Engineer: The target is a DUF3263 domain-containing protein from Actinomycetes, possibly just one domain of it. The site is a mostly helical surface mixing charged and hydrophobic side chains. The binder is an antibody Fv, numbered sequentially along each chain rather than by an antibody scheme.

Target sequence: MLTDDERALLAFERQWWRYAASKEDAIRVQFDMNATRYYQKLNTLLDKPDAMAEDPALVRRLQRVADSRSRARHQRGKRV

Starting design: VH: QVQLQESGPGLVKPSETLSLTCTVSGFSVKDAAIHWVRQAPGKGLEWLGVITNTGNADYNTPFTSRLTISVDTSKNQFSLKLSSVTAADTAVYYCARPRVMYFAHWGQGTLVTVSS VL: EIVLTQSPDFQSVTPKEKVTITCRASESVEKVLHWYQQKPDQSPKLLIKHASSLESGIPSRFSGSGSGTDFTLTINSLEAEDAATYYCQQDFLIPNTFGQGTKLEIK

Backbone model:
Amino acid sequence: MLTDDERALLAFERQWWRYAASKEDAIRVQFDMNATRYYQKLNTLLDKPDAMAEDPALVRRLQRVADSRSRARHQRGKRV
Amino acid sequence: QVQLQESGPGLVKPSETLSLTCTVSGFSVKDAAIHWVRQAPGKGLEWLGVITNTGNADYNTPFTSRLTISVDTSKNQFSLKLSSVTAADTAVYYCARPRVMYFAHWGQGTLVTVSS
Amino acid sequence: EIVLTQSPDFQSVTPKEKVTITCRASESVEKVLHWYQQKPDQSPKLLIKHASSLESGIPSRFSGSGSGTDFTLTINSLEAEDAATYYCQQDFLIPNTFGQGTKLEIK
Repeated sequence: MLTDDERALLAFERQWWRYAASKEDAIRVQFDMNATRYYQKLNTLLDKPDAMAEDPALVRRLQRVADSRSRARHQRGKRV
Repeated sequence: QVQLQESGPGLVKPSETLSLTCTVSGFSVKDAAIHWVRQAPGKGLEWLGVITNTGNADYNTPFTSRLTISVDTSKNQFSLKLSSVTAADTAVYYCARPRVMYFAHWGQGTLVTVSS
Repeated sequence: EIVLTQSPDFQSVTPKEKVTITCRASESVEKVLHWYQQKPDQSPKLLIKHASSLESGIPSRFSGSGSGTDFTLTINSLEAEDAATYYCQQDFLIPNTFGQGTKLEIK
């Protein structure tokens, strides 16, 4: 089962855009942490089977976003 | 040990500006977000707004024209200013620090009375 | 804005009885609903976080349940020290909102 904190991460990912123009500011407001620490916790959570079981569509979407950013950085690093 | 302490004038005349500070210990204002909540005597809790360590503030809709929340890094303090006050602004004012979408740490509160 | 409506507004209760307080949200807040206790001249004290998780140091006679829009705070065997006002609060969306409060008094 997910902890309250882990469930809160998923809850935030489902709704932050409804009220906030800056995700990083919303993270500080609601979690009292910076974006780097937040994404570290989120990425760890996305690897847990319990997260996939809780919300498969959300987890798959968030994984695709993370993978795309990783590929984009590799593509930029290969230029020149 | 995280602690929050509100301070302010106690009495403010109508039409003037109410000014409060939230002095924090156990953390730096550069690492925090702080929410402000008030409670009129005999009434419930009312969320006023929040400020992040970057100085970005969000206000509850009824207060957008009168409320300013700020941070002073030189004094390690958060501040609240409410302009054009009336008796309806008489309340205990609290600052609170969030923890993963709940308020675990509250200040003791400071009563501000608006009276001529 | 998410409106939280508590019931009842006031209840006079006898020690040792079970007390139930409800909170209804105008739209789903999932489990991001918390309960606070406030005694006269004190700041609010967190009792229950995320609908059902008991805060450290809070007696086990307090419990919470619910998700979505309907939530319940239960005091299983009321003690005299539980005379207070109780508030629910959501931090699912900004602006944060509180219920109007439920005052418990001892008969």

Analyst: All the structures and binding effects here come from computer models of the interface, not from measurements.

Engineer: Heavy-chain Arg97 forms a salt bridge with target Asp32. Does Arg97Gln gain or lose affinity against the starting baseline?

Analyst: It is predicted to lose a great deal. The candidate has no reliable pose, so its contacts are unknown, but a neutral glutamine probably cannot make up for the missing charge pair.

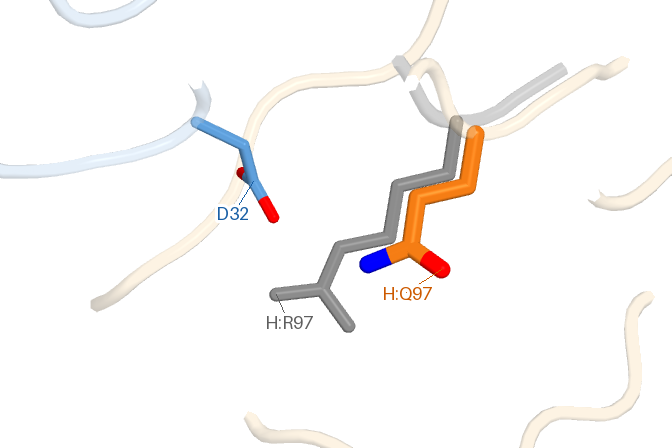
Heavy-chain Arg97Gln overlaid on the baseline pose near target Asp32, with the old side chain gray, the new one orange and the target blue. Here and below, any dashes link polar atoms that lie close in one sampled model; the discussion ignores those that don't recur across predictions.

Engineer: Light-chain Phe92 rests against target Gln15 and hydrogen-bonds to it through its backbone. What is the verdict on Phe92Tyr?

Analyst: Unfavourable; predicted binding goes down. The added hydroxyl may be awkward to accommodate, but the pose is too uncertain to show why.

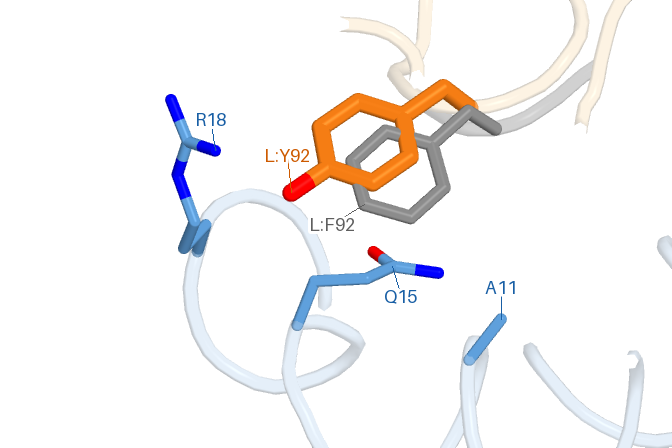
Light-chain Phe92Tyr overlaid on the baseline pose, with target Ala11, Gln15 and Arg18.

Engineer: Heavy-chain Asp58 has no consistent contact with the target. Does Asp58Leu hold on as well?

Analyst: Yes, and much better in the predictions, so it becomes the baseline. The leucine meets target Tyr19, while light-chain Leu93 loses contact with target Gln15 and Tyr19. A hydrophobic side chain probably suits the ring's surroundings better than a carboxylate, which is costly to shield from water.

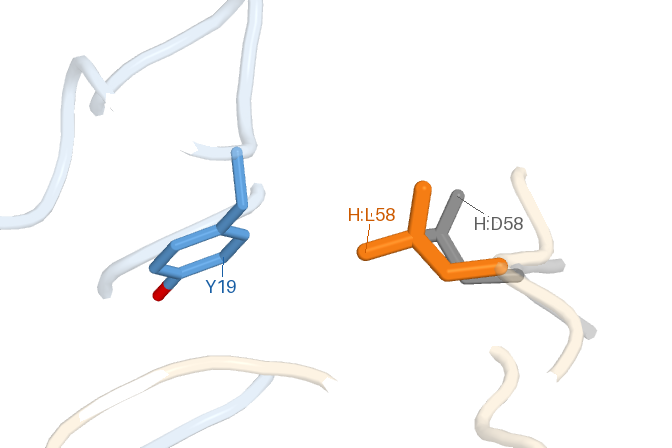
Heavy-chain Asp58Leu beside target Tyr19.

Engineer: Heavy-chain Val100 lies against target Asp5 and Phe31. Does Val100Lys gain or lose affinity?

Analyst: Modelled affinity falls sharply. Lysine forms a salt bridge with target Asp5 but gives up Phe31, and heavy-chain Leu58 loses target Tyr19. The new charge pair appears to be poor compensation for hydrophobic packing.

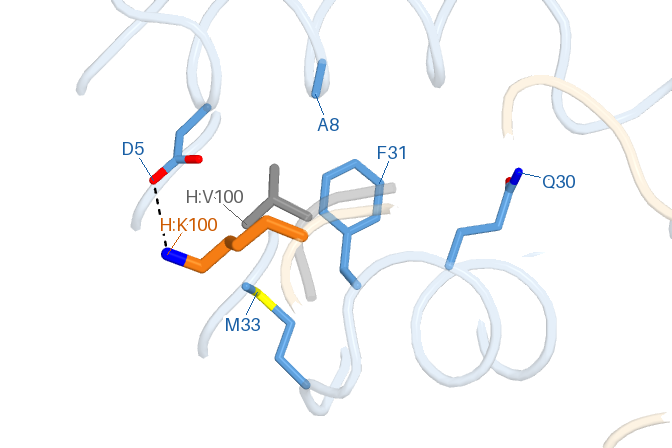
Heavy-chain Val100Lys with target Asp5, Phe31 and their neighbours.

Engineer: In this baseline, light-chain Phe92 touches target Ala11 and Gln15, retaining its backbone bond to Gln15. How do you judge Phe92Leu?

Analyst: Neutral; computed binding is about flat, and the baseline stays. Leucine touches both residues without the hydrogen bond. Light-chain Leu93 regains target Gln15 and Tyr19, while heavy-chain Leu58 loses Tyr19. These shifts may balance out, and the aromatic ring seems dispensable.

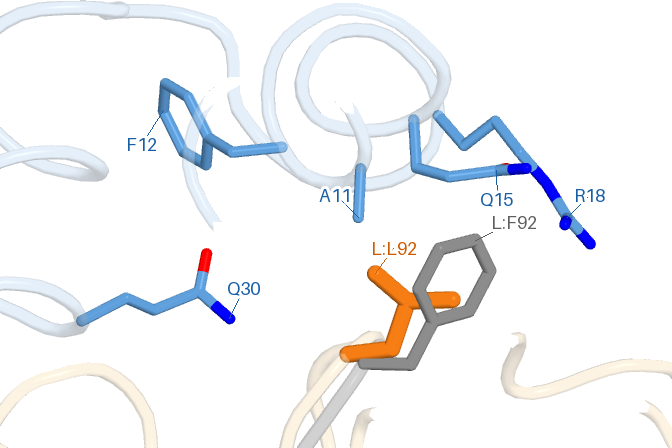
Light-chain Phe92Leu among target Ala11, Phe12, Gln15, Arg18 and Gln30.

Engineer: Heavy-chain Asn53 hydrogen-bonds to target Arg28. Heavy-chain Met101 nestles among target Ala8, Phe12, Gln30 and Phe31, bonding backbone to backbone with Gln30. Does Asn53Glu + Met101Phe hold on as well?

Analyst: No, it is expected to hold on far less well, and no dependable pose emerges. A rigid ring may fit badly where flexible methionine sits, but the effects of the two substitutions cannot be separated.

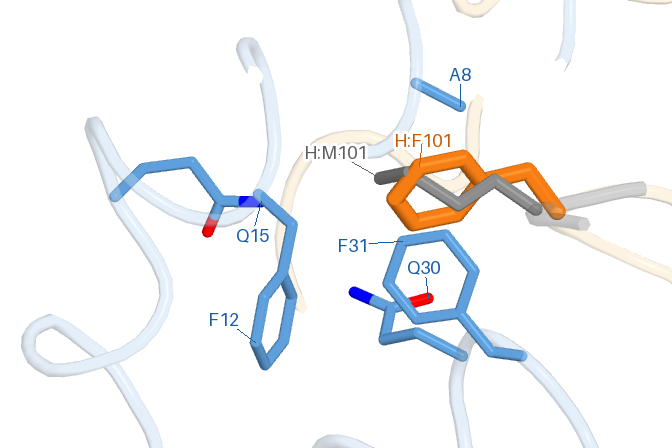
Heavy-chain Met101Phe with target Ala8, Phe12, Gln15, Gln30 and Phe31.

Engineer: Light-chain Ile94 contacts target Tyr19 and Val29. Does affinity rise or fall with Ile94Tyr?

Analyst: Predicted affinity falls a long way. The new tyrosine touches target Val29 and Gln30 but misses Tyr19, which also exchanges heavy-chain Leu58 for light-chain Leu93. The larger ring probably cannot reproduce isoleucine's compact fit.

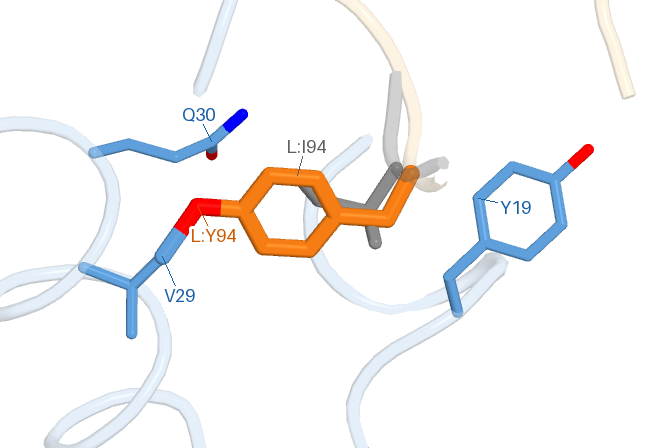
Light-chain Ile94Tyr near target Tyr19, Val29 and Gln30.

Engineer: What is your verdict on heavy-chain Met101Arg, replacing the methionine among target Ala8, Phe12, Gln30 and Phe31?

Analyst: Strongly unfavourable; modelled binding drops steeply. Arginine keeps the contacts with target Gln30 and Phe31 and hydrogen-bonds to the backbone of Ala8, but loses the packing against Ala8 and Phe12. Putting a charge in this largely hydrophobic spot likely costs more than the hydrogen bond returns.

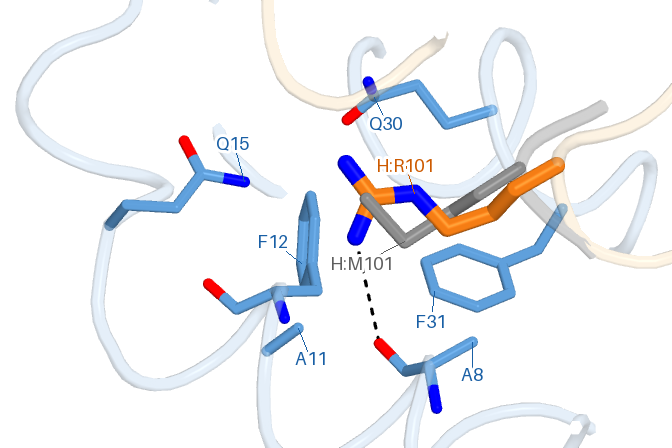
Heavy-chain Met101Arg with target residues including Ala8, Phe12, Gln30 and Phe31.

Engineer: Heavy-chain Arg99 leans against target Asp32 and forms a salt bridge with it, while light-chain Ile94 spans target Tyr19 and Val29. Does heavy-chain Arg99Thr + light-chain Ile94Leu keep the same hold?

Analyst: No, its predicted hold is weaker. Threonine only grazes target Gln30, and leucine keeps Tyr19 but not Val29. The lost salt bridge, the reduced packing or both could be responsible.

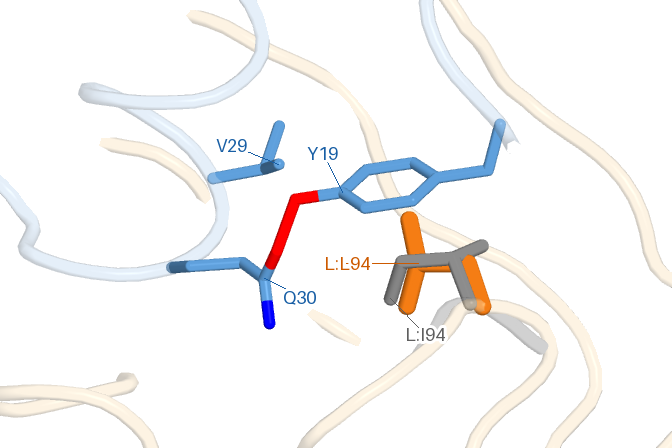
Light-chain Ile94Leu beside target Tyr19, Val29 and Gln30.

Engineer: The backbone of light-chain Asp91 hydrogen-bonds to target Gln30. Does Asp91Phe gain or lose affinity?

Analyst: It gains predicted affinity and joins heavy-chain Asp58Leu in the baseline. Phenylalanine keeps the backbone bond and adds side-chain contact with target Gln30, plausibly replacing an unneeded charge with useful surface. Light-chain Leu93 recovers target Gln15. Heavy-chain Leu58 loses target Tyr19, suggesting that its own benefit may owe something to simply removing an aspartate.

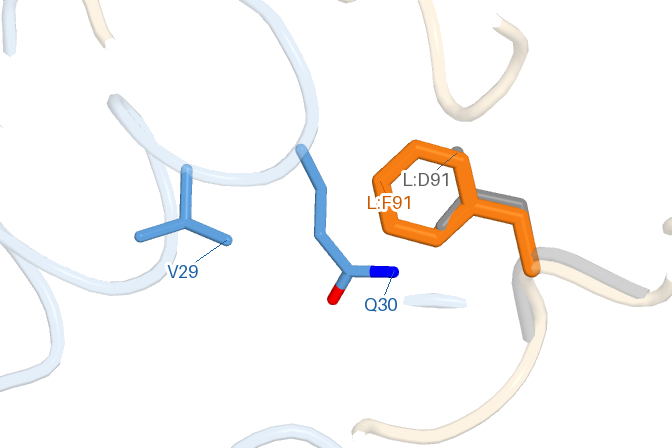
Light-chain Asp91Phe with target Val29 and Gln30.

Engineer: Light-chain Phe92 still touches target Ala11 and Gln15, with its backbone bond to Gln15, and light-chain Asn96 has no lasting target contact. What verdict does Phe92Leu + Asn96Pro get?

Analyst: Favourable; computed binding goes up, and both substitutions enter the baseline. Leucine keeps the packing, and its backbone now bonds to target Tyr19 and Gln30. Light-chain Leu93 and Ile94 pick up target Tyr19 and Gln30 respectively, while heavy-chain Met101 loses target Ala8. Proline makes no regular contact but may stiffen the loop in a useful shape. Phe92Leu alone is neutral on an earlier baseline, which points to the proline or the combination without isolating either.

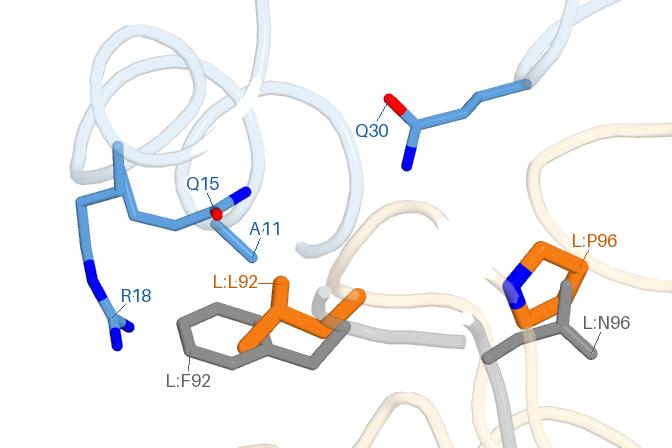
Light-chain Phe92Leu + Asn96Pro with target Ala11, Gln15, Arg18 and Gln30.

Engineer: Light-chain Lys31 just brushes target Arg7. Does Lys31Arg hold on as well?

Analyst: Yes, about as well in the predictions, so the baseline is unchanged. The new arginine sits near the like charge of target Arg7, and heavy-chain Asn53 regains its bond to target Arg28. Swapping one positive side chain for another at a marginal contact probably matters little.

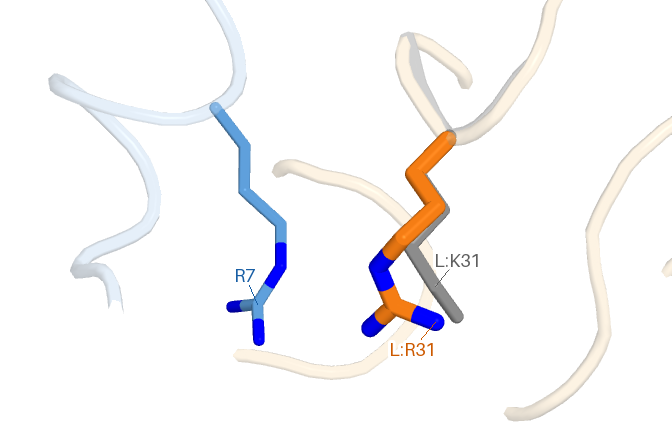
Light-chain Lys31Arg near target Arg7.

Engineer: Heavy-chain Val100 contacts target Asp5 and Phe31. Light-chain Phe91 now lies against target Val29 and Gln30, keeping its backbone bond. Does heavy-chain Val100Lys + light-chain Phe91Leu gain or lose affinity?

Analyst: It is predicted to lose affinity. Lysine again trades target Phe31 for a salt bridge with Asp5, while leucine keeps Gln30 but drops Val29. Heavy-chain Asn53 bonds to target Arg28 again, and heavy-chain Met101 recovers target Ala8. The lysine is a likely contributor given its result alone; the leucine's share is unclear.

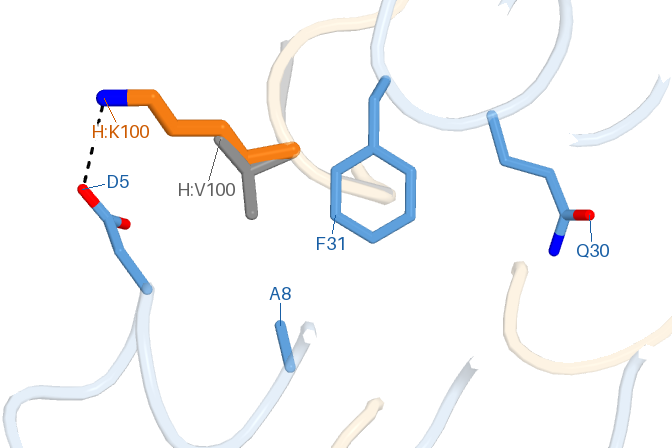
Heavy-chain Val100Lys among target Asp5, Ala8, Gln30 and Phe31.

Engineer: Heavy-chain Asn53 only skims target Arg28 in this baseline. How do you rate Asn53Gly?

Analyst: Neutral; modelled binding hardly moves, and the baseline keeps asparagine. Glycine has no persistent contact, while heavy-chain Asp31 gains a backbone-to-backbone bond with target Met33. The asparagine side chain seems to contribute little here.

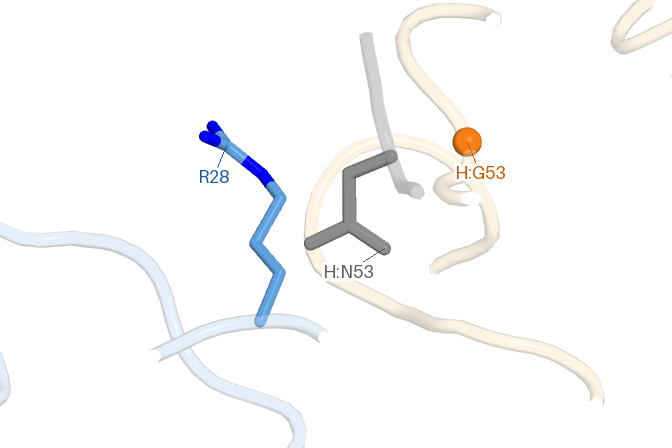
Heavy-chain Asn53Gly beside target Arg28.

Engineer: Heavy-chain Asp31 lightly touches target Asp32, and light-chain Ser53 hydrogen-bonds to target Asp4. Does heavy-chain Asp31Gln + light-chain Ser53Tyr hold on as well?

Analyst: No, it is expected to hold on less well. Glutamine makes only glancing contact with target Asp32, Met33 and Asn34. Tyrosine rests against target Asp4 and hydrogen-bonds to Arg7 instead. Losing serine's bond may matter, but the contacts do not clearly explain the decline, and neither substitution is isolated.

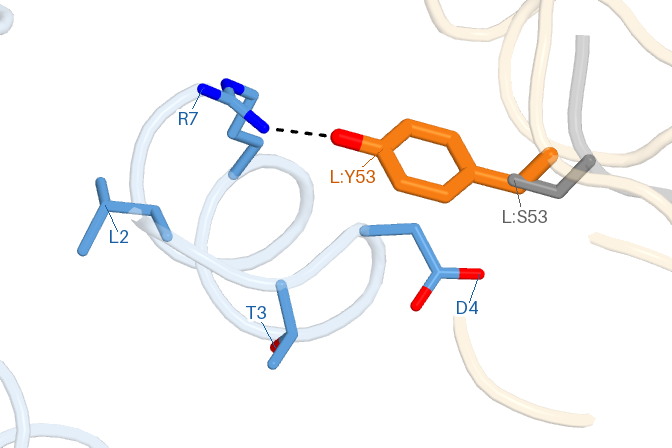
Light-chain Ser53Tyr with target Leu2, Thr3, Asp4 and Arg7.

Engineer: Which candidate is best overall?

Analyst: The one carrying heavy-chain Asp58Leu and light-chain Asp91Phe + Phe92Leu + Asn96Pro. Its predicted binding is far better than the starting design's, and its interface is modelled with confidence.

Final design: VH: QVQLQESGPGLVKPSETLSLTCTVSGFSVKDAAIHWVRQAPGKGLEWLGVITNTGNALYNTPFTSRLTISVDTSKNQFSLKLSSVTAADTAVYYCARPRVMYFAHWGQGTLVTVSS VL: EIVLTQSPDFQSVTPKEKVTITCRASESVEKVLHWYQQKPDQSPKLLIKHASSLESGIPSRFSGSGSGTDFTLTINSLEAEDAATYYCQQFLLIPPTFGQGTKLEIK

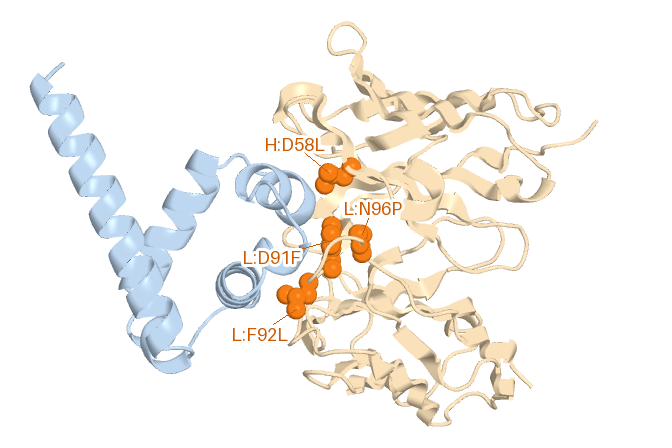
The whole final complex, with the target pale blue, the binder pale orange and side chains that differ from the start as orange spheres.

Engineer: What does this target want from a binder?

Analyst: The predictions favor a closely fitted hydrophobic centre: heavy-chain Val100 against target Phe31, heavy-chain Met101 against target Phe12 and Phe31, and light-chain Ile94 across target Tyr19 and Val29. They prefer hydrophobic side chains to aspartate at heavy-chain 58 and light-chain 91, and favor light-chain Leu92 together with Pro96. The backbones of heavy-chain 101 and light-chain 91 and 92 hydrogen-bond to target Gln30.

Around that centre, they favor complementary charge, most clearly heavy-chain Arg97 facing target Asp32, which heavy-chain Arg99 also reaches. Light-chain Glu27 and Glu30 pair with target Arg18 and Arg14, though no candidate tests them. Heavy-chain 53 tolerates glycine, and light-chain 31 tolerates arginine.

They argue against neutralizing heavy-chain Arg97, placing positive charges at heavy-chain 100 or 101, or using tyrosine at light-chain 92 or 94. In these models, a new salt bridge or hydrogen bond does not appear to repay lost hydrophobic fit at the centre.